# Shaping a nanobody against kinase-associated lipoprotein B

The starting design is a 121-residue nanobody that rests all three of its CDR loops on kinase-associated lipoprotein B from Brevibacillus.

Target sequence: MSERSLQLGDIVTVRHRTGEYISEIIELTPSKALVKTLAVLTHPTQGDLHNLYETNVPLFHQRKAMAFLEKVYVPTAVLQPYSGEGVPSYPDSLQQALQKLEEQLRERGDEYANLALHQLTQLREEYFS

Starting design: QLQLVESGGGLVQAGGSMRLSCAASGTDYFEFVGWHRQAPGKQRELVARIAGSSTKYDDSVKGRFTISRDNTKNTVYLQMNSLKVEDTAVYYCAAADPRGVIFKESALKYWGQGTQVTVSS

Predicted complex (target, then binder):
């Protein structure tokens, strides 16, 4: 049995629609896996998925993080073993991921960043009081 | 399936202390929990809440009450110090659906049966 092989119950990192998460494998085949979200490492980029960092788009989308325990199918090839010391609590991870993205956008400081920060302000109110 | 059981209530003299416990079963995840109270003839009100490591308190209990979580993650406590007659109420714990992303008072869906706290003068 190889310790490097992925198996059911393994904790992995996964990038999905510009977000990055710590997840648990709950189904696994050679080609695809079903994973369950445990924590947020990177909050999704705001705006259009196909026109990243663009302001001149038909609709500037607000994009939520995947919910705690939300399940998604992903290609098995995109899974990476999680090597962290533990899985942070979901509310703490979401707060930290939001803060990190907000800081990056404030440093960027352009028109895109202003639109994205507006969306994150609305999301923060929806996530937290 | 998430079930919450409060314990630790009873009679205490004003100025005294009491610790309430909220034990959860039916989930490994117990991330957003609030303590509420309802005095006779009054509406239920939030006393304290915890989400991950973040805590918030009603102004009437700040500095006197402390919400905390067991490191094993399935029990939340309310330590009540310097109790006043006005703290007399039935105390309820409540939890959010563990499958959510919303950490606001409005997300609390699961409620215990309550435990009576009576503060005598």

Numbering is sequential along each chain. In CDR1, Y29 lies against target F68 and L69, and E31 against target P91. CDR2 meets target P91 and D92 on a helix. CDR3 hydrogen-bonds to the backbones of target F68 and Y127, with V101 and F103 resting on nearby nonpolar side chains. All structures and outcomes here are computed, not measured.

## CDR2 and CDR3 around the target's P91 helix

The first variant combines R49Y and F103R. Binder R49 grazes target S129, while F103 nestles against target Y90, P91 and F128. The model says the pair likely diminishes binding greatly. No reliable pose emerges, plausibly because charged arginine suits this nonpolar patch poorly, although R49Y may contribute. The start remains the working design.

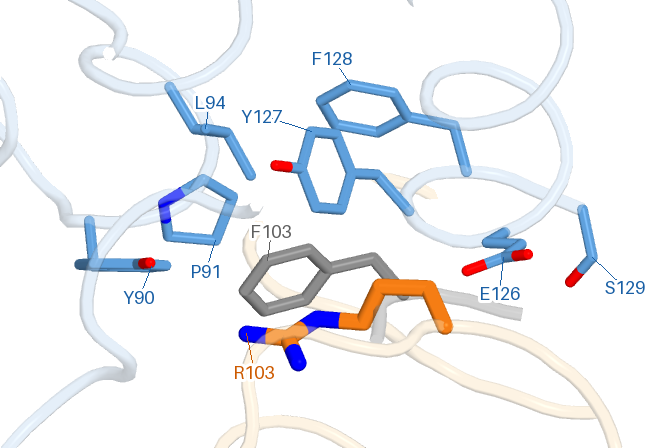
F103R near target Y90, P91 and F128, with the old side chain gray, the new one orange and target residues blue. Only one of the repeated predictions is pictured each time, with dashes for its possible hydrogen bonds; the discussion ignores those that don't recur across predictions.

Next come A51Y and R99E, at positions touching target P91 and L69, respectively. If the binder takes on both, engagement will likely be enhanced, so they enter the working design. Y51 adds contact with target F128, E99 still meets target L69, and binder I102 reaches target E126. The added surface or the charge reversal could be responsible.

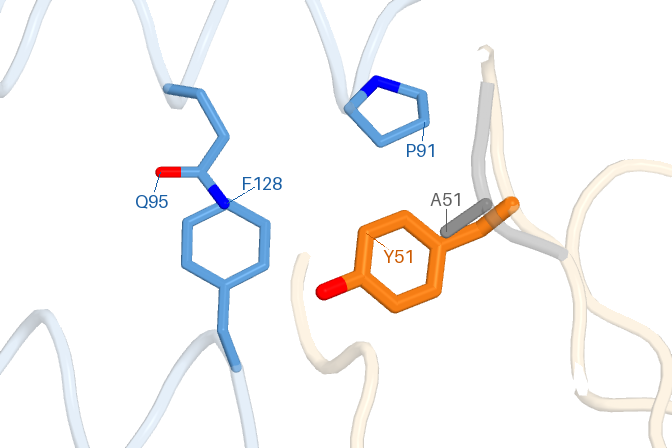
A51Y beside target P91, Q95 and F128.

G52T replaces a CDR2 glycine that skims target S89, P91 and D92. This binder is predicted to be a far weaker hit than the working design. It finds no dependable pose, suggesting that the loop needs glycine's small size or backbone freedom. G52 stays.

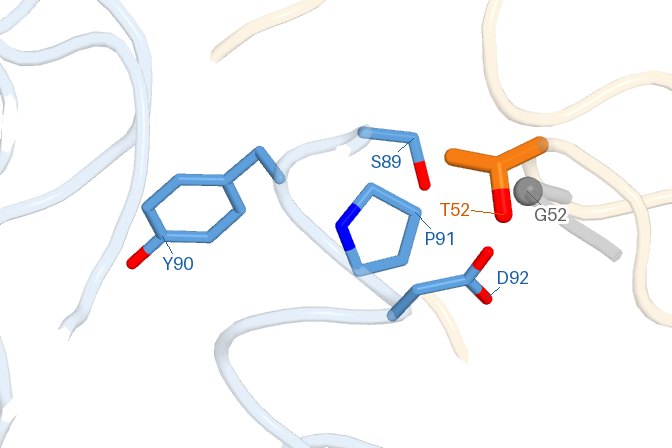
G52T laid onto the earlier pose, near target S89, P91 and D92.

G100T replaces a CDR3 glycine whose backbone hydrogen-bonds to that of target F68. According to the model, it likely enhances binding, and it is kept. The bond persists, while binder I102 loses its hold on target E126. Contacts do not explain the gain; perhaps branched threonine steadies the loop.

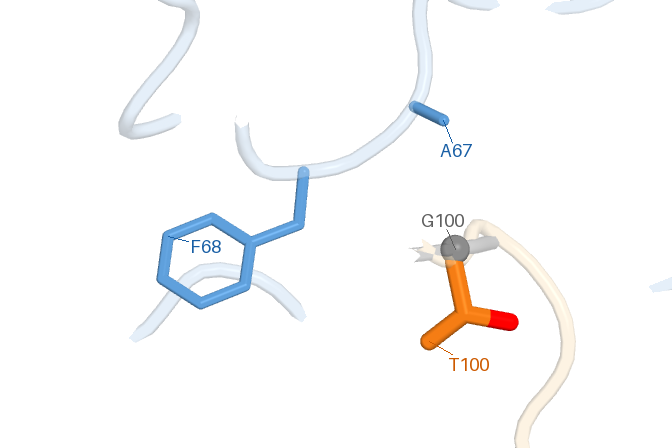
G100T beside target A67 and F68.

S54T adds a methyl group to a CDR2 serine that brushes target D92. With this swap, engagement will likely be preserved, and the working design keeps serine. T54 only grazes target D92 and Q95, which suggests a peripheral position. Binder E31 and K104 shed some contacts at no evident net cost.

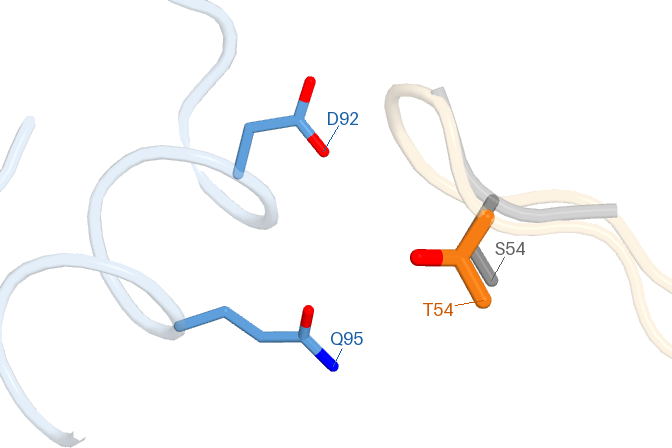
S54T near target D92 and Q95.

Another variant joins F30L, Y51A and L108F. Binder Y51 touches target P91 and F128, whereas F30 in CDR1 and L108 in CDR3 make no lasting contact. The result is a stronger predicted hit, and all three are carried forward. A51 retains only target P91, L30 and F108 stay off the interface, and binder F103 gains target L94. Tyrosine at 51 is thus dispensable here, and the swaps may work by subtly repositioning the loops.

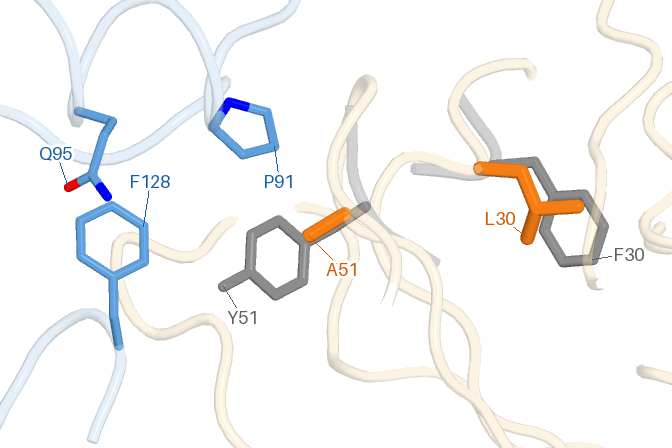
Y51A and F30L, with target P91, Q95 and F128.

## CDR3 between the target's C-terminus and F68 loop

K104T shortens a lysine that hydrogen-bonds to the backbone of target E125 and lies along target F128 and S129. The model indicates that binding likely falls sharply, so lysine stays. T104 keeps the packing but loses the bond, probably because it cannot reach the end of the helix.

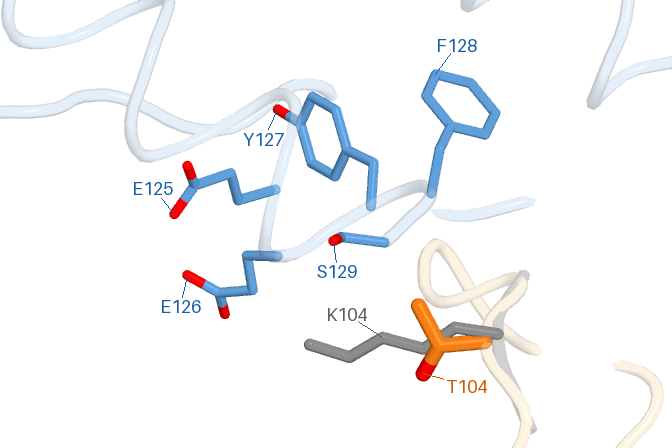
K104T beside target E125, F128 and S129.

E99N and V101L come together. Binder E99 rests on target L69 and E70, and V101 on target A67, Y90 and Y127. If the binder adopts both, engagement will likely be badly impaired, and neither is kept. N99 makes only glancing contact, L101 extends to target K64, and binder T100 loses its backbone bond to target F68. The longer leucine may displace the loop, though its effect cannot be separated from asparagine's.

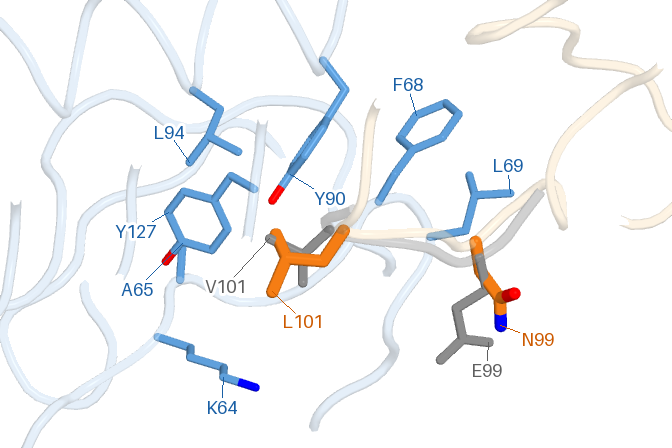
V101L and E99N near target K64, F68, L69, Y90 and Y127.

V101P alone replaces the same valine against target A67, Y90 and Y127. It gives a far weaker predicted hit and is dropped. No convincing pose remains; proline restricts the backbone and lacks an amide hydrogen, so it may distort this stretch.

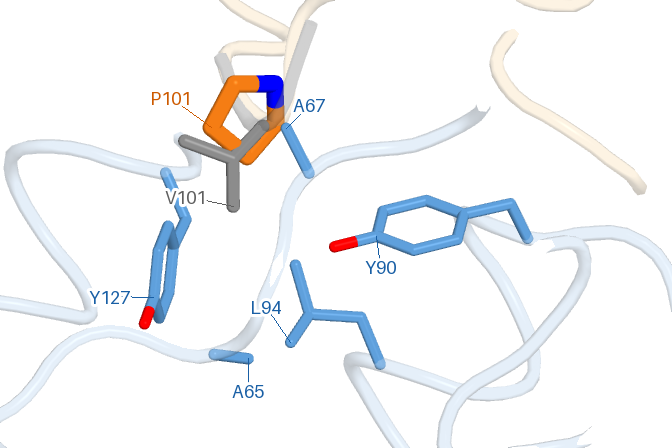
V101P among target A67, Y90 and Y127.

A96P and I102Y alter a residue with no lasting target contact and one that skims target E126 and Y127. From what the model says, they likely enhance binding, and both join the working design. Y102 hydrogen-bonds to target K64 and leans on target E126. Binder Y29 gains target L38, and the bond from binder K104 shifts from the backbone of target E125 to that of E126. Tyrosine's reach and hydroxyl offer a plausible explanation, though P96, still off the interface, may stiffen the loop.

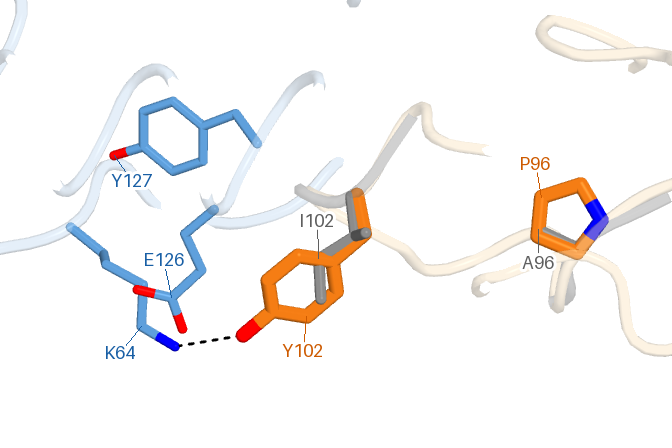
I102Y and A96P, with target K64, E126 and Y127.

## The flanks at target L69 and D92

A51V, P98R and E99Y enlarge three side chains. Binder A51 touches target P91, P98 brushes target F68 and L69, and E99 meets target L69 and E70. With all three, engagement will likely be severely impaired, and they are discarded. The model cannot place the binder reliably. Crowding or loss of proline's rigidity could be the cause.

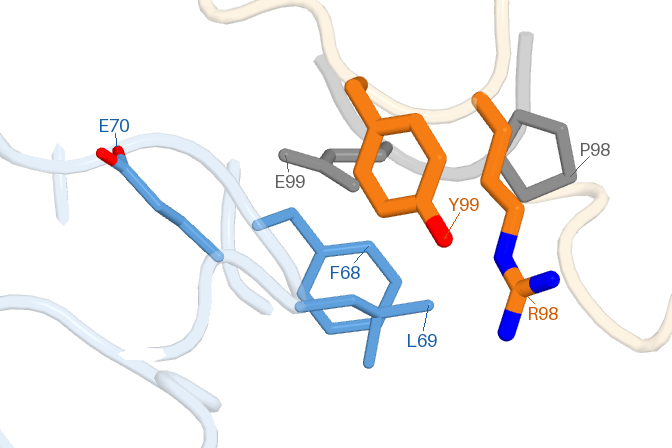
E99Y and P98R near target F68, L69 and E70.

The next variant carries S53K, S54D and P98T. Binder S53 hydrogen-bonds to target D92 through backbone and side chain, S54 grazes that aspartate, and P98 skims target F68 and L69. This is a much weaker predicted hit, and the working design stands. No trustworthy pose appears. Losing the S53 hydroxyl while placing a negative charge near target D92 may be costly, as may replacing proline.

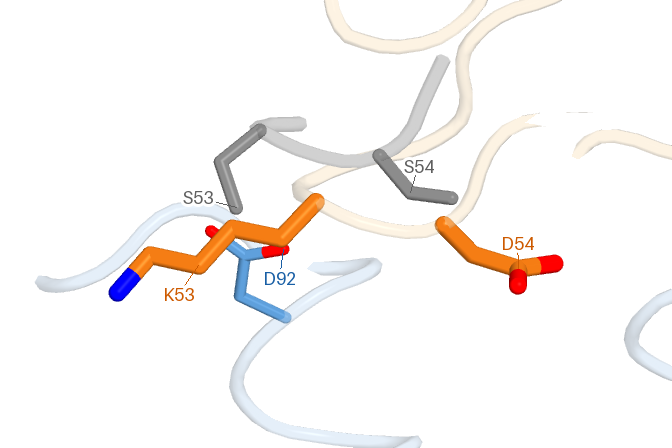
S53K and S54D beside target D92.

## The aromatic patch and its surroundings

E31A, F103M and K104H span CDR1 and CDR3. Binder E31 touches target F68, S89 and P91; F103 covers target Y90, P91, L94 and F128; and K104 lines target E126, F128 and S129. The model suggests a large loss of binding, so none is kept. The hydrogen bonds at 103 and 104 survive, but A31 loses target S89, M103 loses target L94, and H104 packs only against target S129. Binder Y29 and V101 also lose contacts. Hydrogen bonds apparently cannot make up for thinner packing.

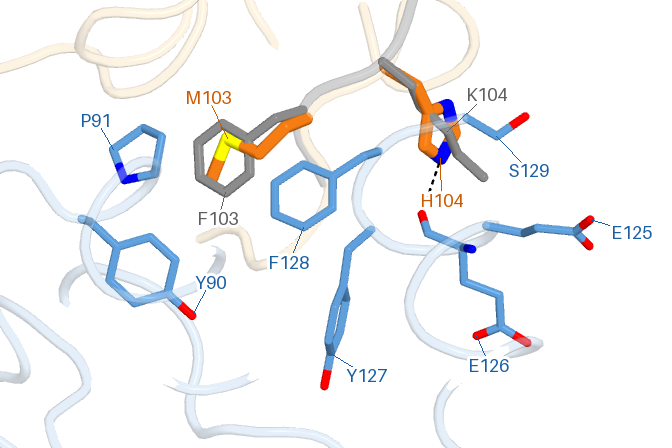
F103M and K104H near target Y90, P91, E126 and F128.

S54N and P98E change residues in light contact with target D92 and with target F68 and L69, respectively. If the binder takes them on, engagement will likely suffer greatly, so both are left out. N54 still grazes target D92, and E98 settles against target L69. These contacts do not explain the drop; proline may have been holding CDR3 in shape.

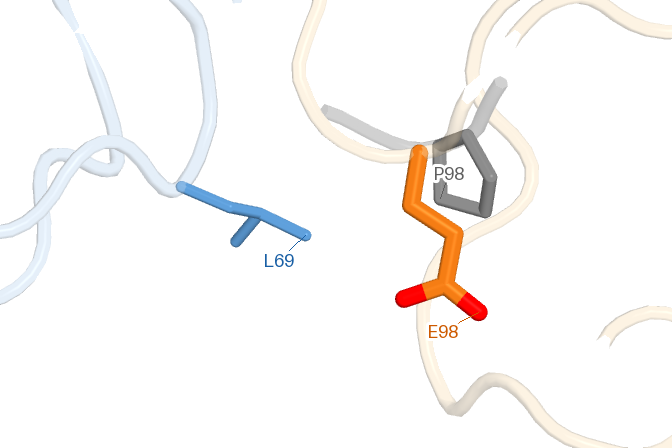
P98E beside target L69.

Y29D and G52I replace a ring lying on target L38, F68 and L69 and the glycine near target P91. The predicted hit is far weaker than the working design and is set aside. No reliable pose forms. Aspartate is probably a poor partner for those nonpolar residues, and isoleucine may disturb CDR2 as threonine seemed to.

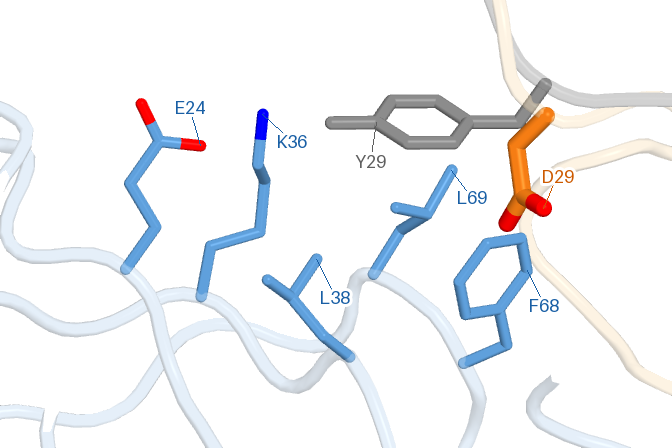
Y29D laid onto the earlier pose, near target L38, F68 and L69.

V101W and F103Y enlarge the two CDR3 residues touching target Y90. By the model's account, they likely weaken binding greatly, and neither is retained. W101 gains target K64, M66 and a hydrogen bond to the backbone of target A65, but leaves target Y90. Y103 loses target L94. A close fit here seems to matter more than extra contacts nearby.

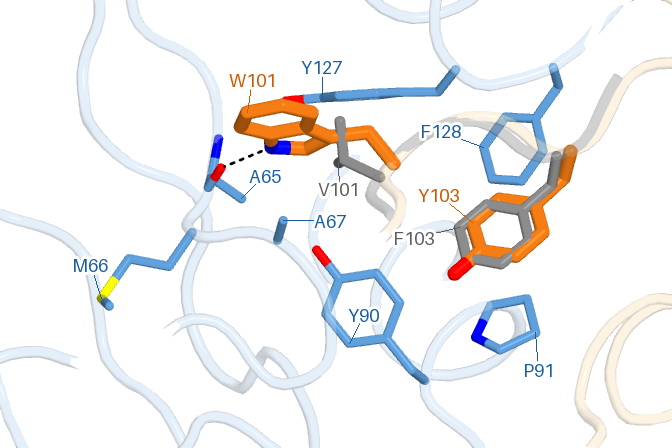
V101W and F103Y near target A65, M66, Y90 and F128.

## The whole interface

The best design carries F30L, A96P, R99E, G100T, I102Y and L108F, with position 51 back at alanine. Its interface is modelled with confidence, and it is predicted to bind far better than the start.

Final design: QLQLVESGGGLVQAGGSMRLSCAASGTDYLEFVGWHRQAPGKQRELVARIAGSSTKYDDSVKGRFTISRDNTKNTVYLQMNSLKVEDTAVYYCAAPDPETVYFKESAFKYWGQGTQVTVSS

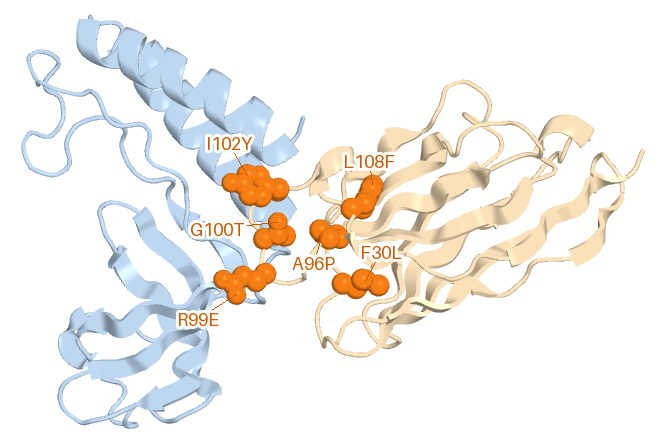
The final complex, with the target pale blue, the binder pale orange and side chains that differ from the start as orange spheres.

The predictions favor a closely fitted nonpolar center: compact V101 against target A67, Y90 and Y127, and F103 against target Y90, P91, L94 and F128. Backbone bonds from binder T100 and F103 secure this stretch. Around it, they favor Y102 reaching target K64, a long K104 bonding to the target's helix end, the S53 hydroxyl at target D92, and aromatic Y29 on target L38, F68 and L69. Several of these preferences rest on combined swaps.

The predictions argue most directly against threonine at binder 52 or 104 and proline at 101. Less directly, they discourage enlarging V101, replacing P98 or F103, and putting charge where the binder's rings meet nonpolar surface.